# Changes to a minibinder for agmatine deiminase

The target was agmatine deiminase from Streptophyta.

Target sequence: MEIEGTPALHGYHMPAEWEPHSQCWMGWPERPDNWRDHAGPAQRVFAEVASAISKFEPVTVCASAAQWANARSLLPQHIRVVEMSMDDSWFRDTGPTFVVIKPTPSSAAPVQKIAGIDWNFNSWGGYDDGCYNDWSLDLLVAKKILEIERVPRFPQSMILEGGSIHVDGEGTCLTTEECLLNKNRNPHLTKEQIEAELKSYLGVKKVIWLPRGLFGDDDTNGHIDNMCCFAKPGVVLLSWTDDELDPQYERSVEAFSVLSNATDARGRKLQIIKLHVPGPLYMTDEEASGILQDDNAKLRVAGTRLAASYVNFYIANGRIIAPVFGDQKWDDEAVRVLSLAFPNHEVVGIKGAREIALAGGNIHCITQQQPAIA

Starting binder: DDDDDEDLNRDIEILLQMIRDNFGDDDDDDDIDELRAYARKLTKAQLQELFRLFLDNGNDDFFDEFKRRHE

Modelled complex:
């Protein structure tokens, strides 16, 4: 079922990630040209993430026909496993963006209170710049999820990945110019046209544009979900380094300046919480040797700096599922900062999260929340 | 004990850094030292309340609000 017009015209908006969820959607990693050692280590980490989320909200994992039995065997019995074809498992980006209408007491008849945006997708940059040379199965993931859930679909021709946006649920959206204005996404759209689409589809009134994302995040061209996110309306977490010699420093200072001078949709100044990055971290020779090098995926080579950030976490109903990277000082600091920023959530560090970083993303990138409607 | 005091002190320093980052000017160094001394006398629950007030307020009046609530 498709709805004519835009979500905002019908009164929909994207709720903040901390608002109640009915479930979390995840894919299941399989392709050996992105996930080392035939995806074995990644599958254990995905199972750990799914299990940690599932203690607080339902989780559905989608797996290919070839992987269904394996996923079923590695996942707790209460996690739903659905057979679904996919090119990879980045459901933040290939899954639908859910939007909701607030119930009104004056509504005389039921209206569809939840719908999903089905953004266009080109594998983060198309044939020339993207991660995979075939994304035909990933293009169908959002539509298939919406059909399974019997949720109406808003089709959208603009290329956008869910990791490129973050909202406060009160009319403000964060994004980066590096991603959304990249020539490899929507070269025929101006910044103003893209901003208008964000407002009309997400139901936001204000878009705050950071110039660049995390240093080394070449796969996504600097998705916001590695760089900056809301902790609540008026409060943001920002990837930071104190090391002025690190290329991340200039990006963090630049973003801090933009955020310091911004107001949100309600006219609030933003309070900025710095979340210091780990490392720097680099792919080792052993890690790289486990990744199949073929013409179907972006090459992953030893010595490449990993796009590692503690900002790339998932907010479940009462739990923060955060990456930790084996940098004890900064892992401990990040968990402490997140615990203070989210006082009503239990923070859980996923020690295997480096495995996801080797493939170009992390915990936020592999998860997609479905809002609860009550 | 001493481990609990170290955890509280780290939380205090995190709060003070957030204040400097968001409200810092030339006159704030004395205010930060005063806040540190005050915060070291708080229980864990009171420090969490102070932290919450910082997060809830978009200005530097949160400390006066905290003091008002505890007068």
């Amino acid at each position: 079922m498709e709805i004519e017009g835009t979500p905002a015209l019908h009164g929909y908006h994207m709720p903040a990630e901390w608002e109640p969820h009915s479930q979390c959607w995840m894919g299941w990693p399989e392709r050996p040209d992105n996930w080392r050692d035939h995806a074995g280590p990644a599958q254990r980490v995905f199972a750990e993430v799914a299990s940690a989320i599932s203690k607080f909200e339902p989780v559905t994992v989608c797996a290919s026909a070839a992987q269904w039995a394996n996923a079923r065997s590695l996942l707790p019995q209460h996690i739903r496993v659905v057979e679904m074809s996919m090119d990879d498992s980045w459901f933040r980006d290939t899954g639908p963006t859910f939007v909701v209408i607030k119930p009104t007491p004056s509504s005389a008849a039921p209206v569809q209170k939840i719908a999903g945006i089905d953004w266009n997708f080109n594998s983060w940059g198309g044939y020339d710049d993207g991660c995979y040379n075939d994304w035909s199965l990933d293009l169908l993931v959002a539509k298939k999820i919406l059909e399974i859930e019997r949720v109406p679909r808003f089709p959208q021709s603009m290329i956008l990945e869910g990791g490129s946006i973050h909202v406060d649920g009160e009319g403000t959206c964060l994004t980066t110019e590096e991603c959304l204005l990249n020539k490899n996404r929507n070269p025929h759209l101006t910044k103003e046209q893209i901003e208008a689409e964000l407002k009309s589809y997400l139901g936001v009134k204000k878009v705050i544009w950071l110039p660049r994302g995390l240093f080394g995040d070449d796969d996504t061209n600097g998705h916001i979900d590695n760089m900056c996110c809301f902790a609540k309306p008026g409060v943001v977490l920002l990837s930071w380094t104190d090391d002025e010699l690190d290329p991340q420093y200039e990006r963090s200072v630049e973003a801090f300046s933009v955020l310091s001078n911004a107001t949100d949709a309600r006219g609030r100044k933003l309070q900025i919480i710095k979340l210091h990055v780990p490392g720097p971290l680099y792919m080792t020779d052993e890690e790289a040797s486990g990744i199949l090098q073929d013409d179907n995926a972006k090459l992953r080579v030893a010595g490449t700096r990993l796009a590692a950030s503690y900002v790339n976490f998932y907010i479940a109903n009462g739990r923060i599922i955060a990456p930790v990277f084996g940098d004890q000082k900064w892992d401990d600091e990040a968990v402490r900062v997140l615990s203070l920023a989210f006082p009503n959530h239990e923070v859980v560090g996923i020690k295997g999260a480096r495995e996801i970083a080797l493939a170009g993303g992390n915990i936020h990138c592999i998860t997609q929340q479905q809002p609860a409607i009550a | 004990d001493d481990d609990d005091d170290e955890d509280l002190n780290r939380d205090i320093e995190i709060l003070l850094q957030m204040i400097r980052d968001n409200f810092g000017d030339d006159d704030d160094d004395d205010d930060i030292d005063e806040l540190r001394a005050y915060a070291r006398k708080l229980t864990k629950a009171q420090l969490q309340e102070l932290f919450r007030l910082f997060l809830d307020n978009g200005n530097d009046d949160f400390f006066d609000e905290f003091k008002r609530r505890h007068e």

All structures and outcomes here were computed rather than measured, so every effect on binding is a prediction.

## Helix 3 and the target's strands

Changing the binder from D to E at position 11, L to I at 55 and D to P at 56 seemed to diminish predicted affinity greatly. In helix 3, I55 still met the target's V235 but no longer its A341, and P56 gave up a salt bridge to target K232. In helix 1, E11 lost the salt bridge to target R336 despite keeping its charge. Proline may also have strained helix 3, though no single change could be blamed. The starting design remained the reference, the best design so far and the base for the next variant.

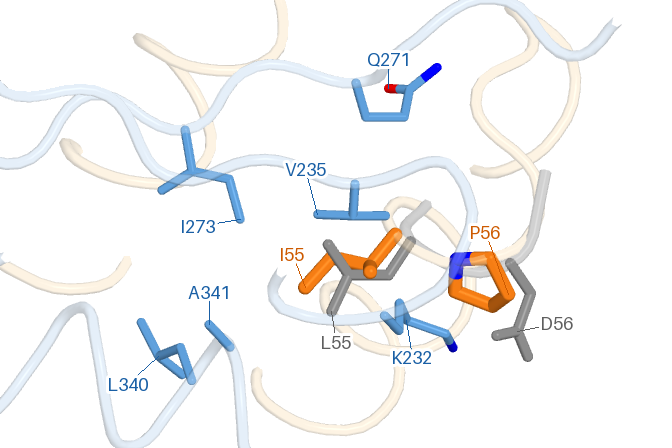
L to I at 55 and D to P at 56 near target K232, V235 and A341, with old side chains gray, new ones orange and target residues blue. Dashes in these pictures mark polar contacts in a single prediction; only those that persist from model to model count as bonds in the text.

The complex bearing F to L at position 54, L to F at 55 and D to S at 56 was predicted to be looser than the reference. L54 lost touch with the target's Q271, F55 kept V235 but not A341, and S56 only grazed K232. Helix 3 thus appeared to lose both nonpolar contact and charge pairing.

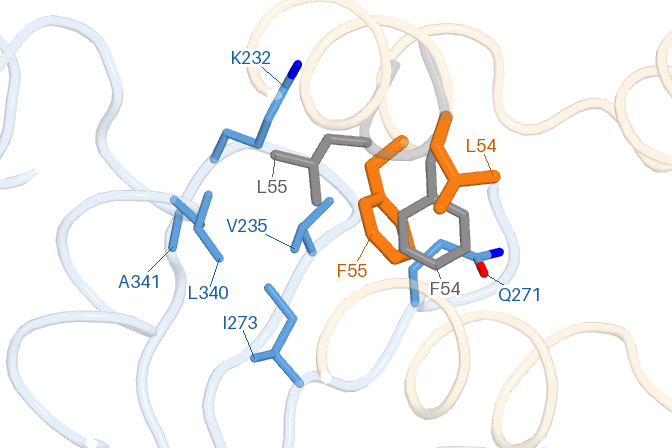
L to F at 55 and F to L at 54, with target V235, Q271 and A341.

## Helix 1 and the target's R336

Following R to E at position 10, D to N at 11 and N to T at 57, modelled binding was essentially unaltered, and the reference stayed. Position 10 traded a salt bridge with the target's E333 for one with its R336, which N11 now held by a hydrogen bond. T57 lost a backbone hydrogen bond to target Q271. Gains and losses may have cancelled.

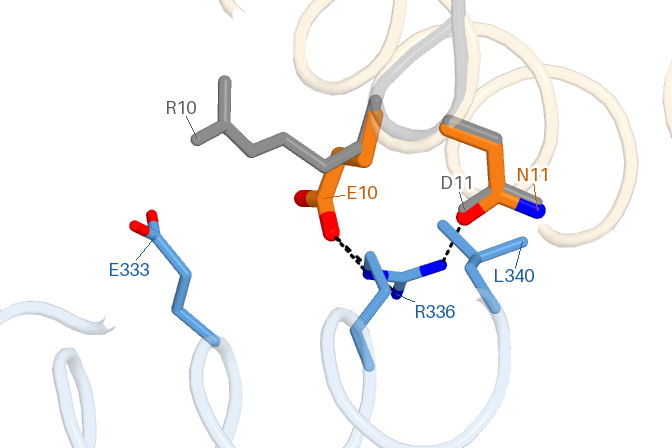
D to N at 11 and R to E at 10, with target E333, R336 and L340.

The predicted effect of D to G at position 11, N to D at 22 and F to L at 54 was strongly detrimental. G11 had no side chain to offer the target's R336 and L340, and glycine tends to destabilize helices. Farther along helix 1, D22 lost the asparagine's hydrogen bond to the backbone of target I272. L54 kept a backbone hydrogen bond to target Q271 but no longer rested against it.

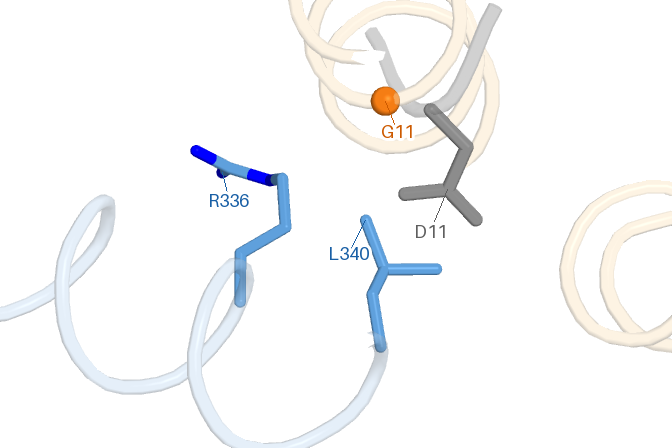
D to G at 11, with target R336 and L340.

According to the model, D to Q at position 7 and F to L at 23 likely had little effect on binding, and neither was kept. Q7 lay against the target's R336 without the former salt bridge or backbone hydrogen bond, suggesting that these were dispensable. Binder F23 had only a faint contact with target Q271 to lose.

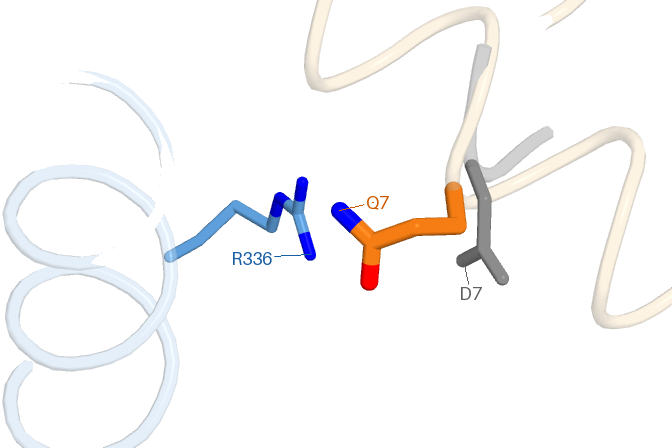
D to Q at 7, with target R336.

## Around the target's Q271 to I273

With M to T at position 18 and D to V at 27 in place, the binder outperformed the reference in predicted binding. In helix 1, M18 had rested on the target's I273. The smaller T18 only brushed it, while binder L55 now reached it, perhaps because room had opened. Loop position 27 made no lasting contact in either form, and binder F54 and N57 lost their hydrogen bonds to target Q271, so the contacts did not clearly explain the gain. This variant became the reference.

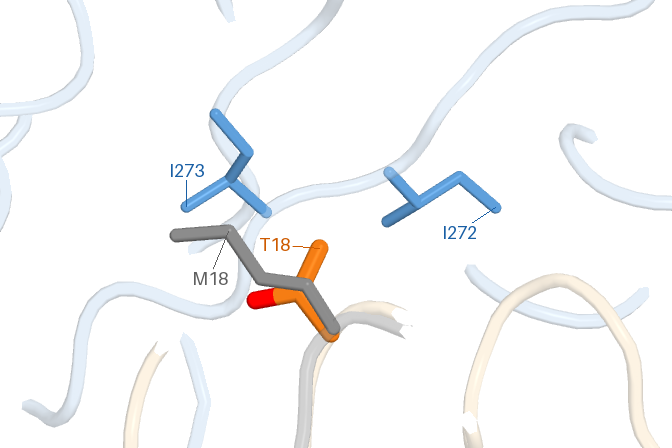
M to T at 18, with target I272 and I273.

Changing N to D at position 22 and L to A at 55 seemed to weaken predicted affinity severely. The binder could no longer be placed reliably on the target, leaving no new contacts to read. Aspartate lacks the amide donor that probably bonded N22 to the backbone of target I272, and alanine was probably too short to replace leucine against target V235 and I273.

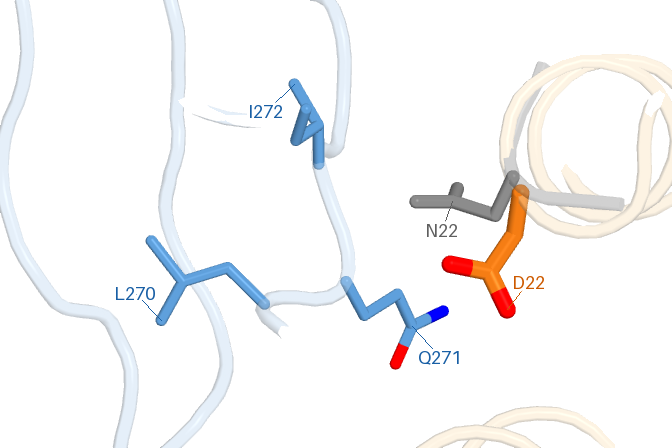
N to D at 22, with target L270, Q271 and I272.

The modelled complex bearing R to K at position 20, Q to K at 48 and L to Q at 55 was likely looser than the reference. Positions 20 and 48 had little or no target contact before or after. Q55 kept the target's V235 but lost I273, and a polar amide plausibly suited this nonpolar patch poorly. New contacts from binder F51 and F54 apparently did not compensate.

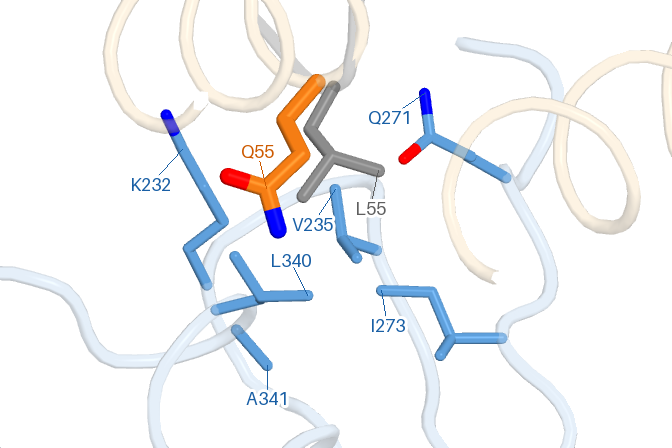
L to Q at 55, with target V235, I273 and A341.

## The target's helix and the interface rim

Following I to M at position 14 and G to H at 58, predicted binding was reduced. In helix 1, M14 met the same target residues as isoleucine had: E333, R336, V337 and L340. Loop residue H58 only skimmed target K269 and Q271. The contacts left the decline unexplained, though a more flexible side chain at 14 or the loss of a loop glycine could have mattered.

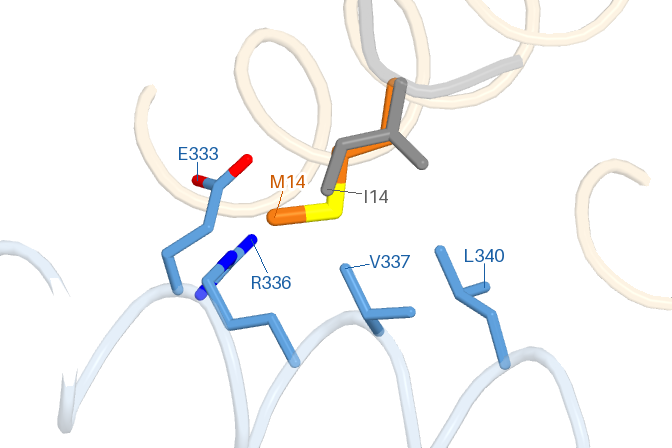
I to M at 14, with target E333, R336, V337 and L340.

The effect of R to A at position 10 and L to M at 35 on computed binding was favorable. In the reference, R10 no longer paired with the target's E333 and sat close to its R336, another positive charge. Alanine kept the R336 contact and presumably relieved the repulsion. Position 35, in helix 2, stayed off the target, though an indirect contribution was possible. Both changes were carried forward.

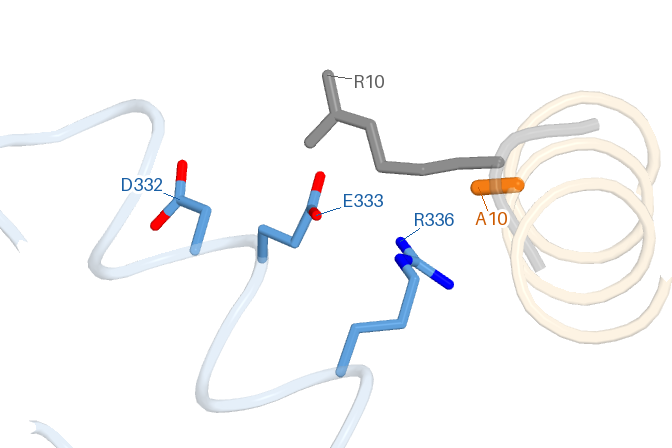
R to A at 10, with target D332, E333 and R336.

The model indicated that N to A at position 59 and E to M at 71 likely diminished binding. Loop residue A59 gained only a glancing contact with target Q271, and the binder's last residue had no stable contact either way. The interface offered no clear explanation.

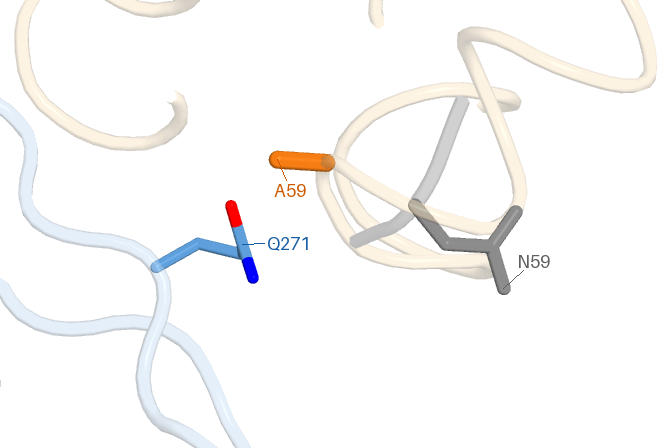
N to A at 59, with target Q271.

## The end of helix 1 and the face of helix 3

With T to I at position 18, N to W at 22 and R to T at 52, the binder underperformed the reference in predicted binding. Position 18 still met the target's I273, and 52 remained marginal. W22 spread across target K269, L270 and Q271 but lost the hydrogen bond to the I272 backbone, while binder D21 lost its packing against target K274. Bulk seemed a poor substitute for that bond.

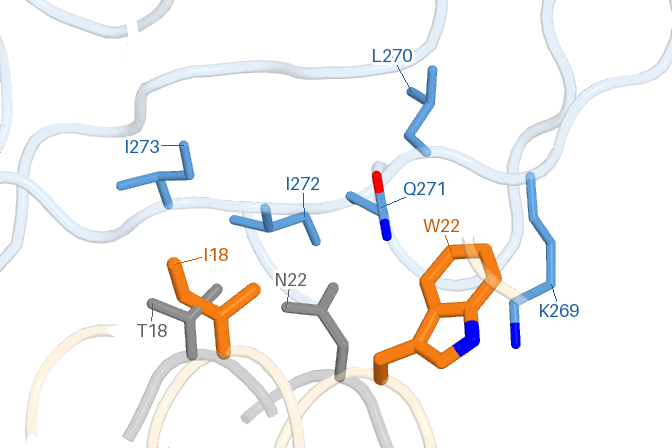
N to W at 22 and T to I at 18, with target K269 through I273.

Changing Q to K at position 48 and R to A at 52 seemed to leave predicted affinity intact. K48 came only lightly against the target's S339 and L340, and A52 against its K232. Both helix 3 positions appeared peripheral here, and the reference was retained.

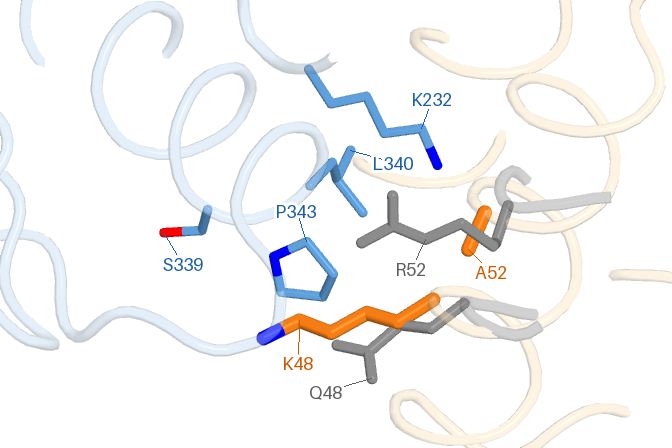
R to A at 52 and Q to K at 48, with target K232, S339, L340 and P343.

The complex bearing D to S at position 11, L to M at 55 and D to L at 60 was predicted to be tighter than the reference. M55 lay against the target's V235 and A341, while binder F51 took over contact with I273. A flexible nonpolar chain may have fitted this patch better. S11 still touched target R336 but gave up the salt bridge and the L340 contact, and position 60, in helix 4, stayed off the target. All three changes entered the reference, their separate contributions unresolved.

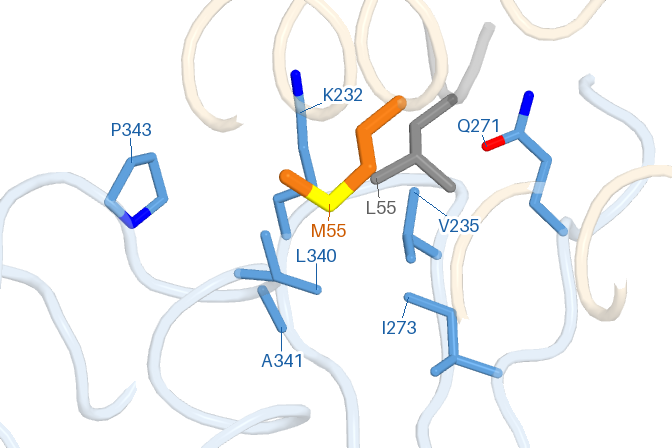
L to M at 55, with target V235, I273 and A341.

Following N to S at position 22 and R to K at 52, predicted binding was about the same, and neither change was kept. Serine, also a hydrogen bond donor, preserved the contact with target Q271 and the bond to the I272 backbone. In the reference, R52 now reached the target's P343 and hydrogen-bonded to N344. K52 kept only P343, at no evident cost.

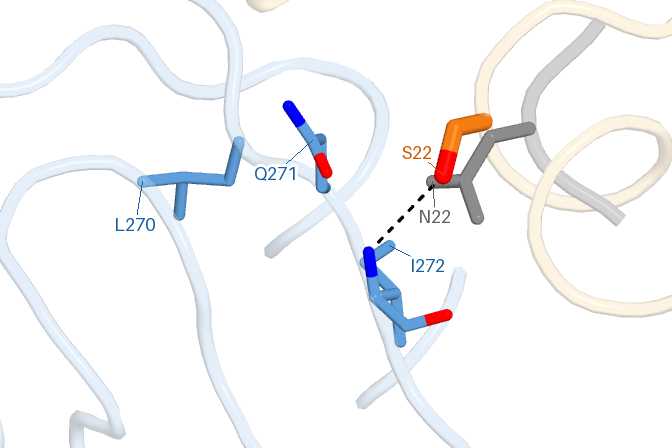
N to S at 22, with target L270, Q271 and I272.

## The whole interface

The best design, predicted to bind far better than the start, carried A10, S11, T18, V27, M35, M55 and L60.

Final binder: DDDDDEDLNASIEILLQTIRDNFGDDVDDDDIDEMRAYARKLTKAQLQELFRLFMDNGNLDFFDEFKRRHE

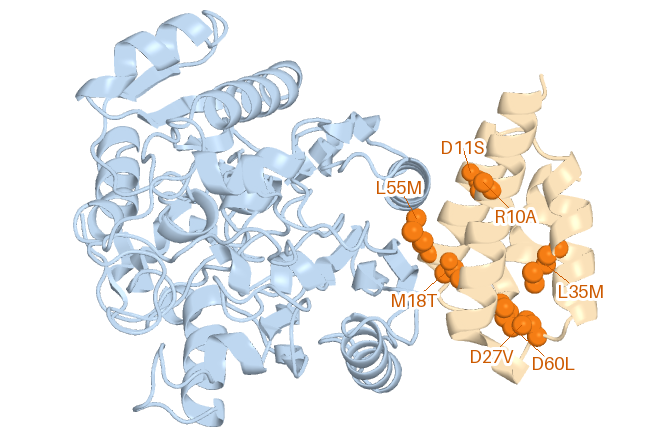
The final complex, with the target pale blue, the binder pale orange and side chains that differ from the start as orange spheres.

The predictions favored a nonpolar center: binder I14 against the target's V337 and L340, F51 against I273 and L340, a modest side chain such as T18 beside I273, and methionine or leucine at 55 against V235. Around it, they favored a small neutral donor, N or S, at 22 for the target's I272 backbone. Every improved design also retained D21 and D56, the salt bridge partners of target K274 and K232. Near target R336, small uncharged residues at 10 and 11 fared well alongside binder D7.

The predictions argued against positive charge crowding target R336, and against variants with E or G at 11, M at 14, D or W at 22, L at 54, I, F, A or Q at 55, and P or S at 56. Because changes always came in groups, each single-position preference remains an inference.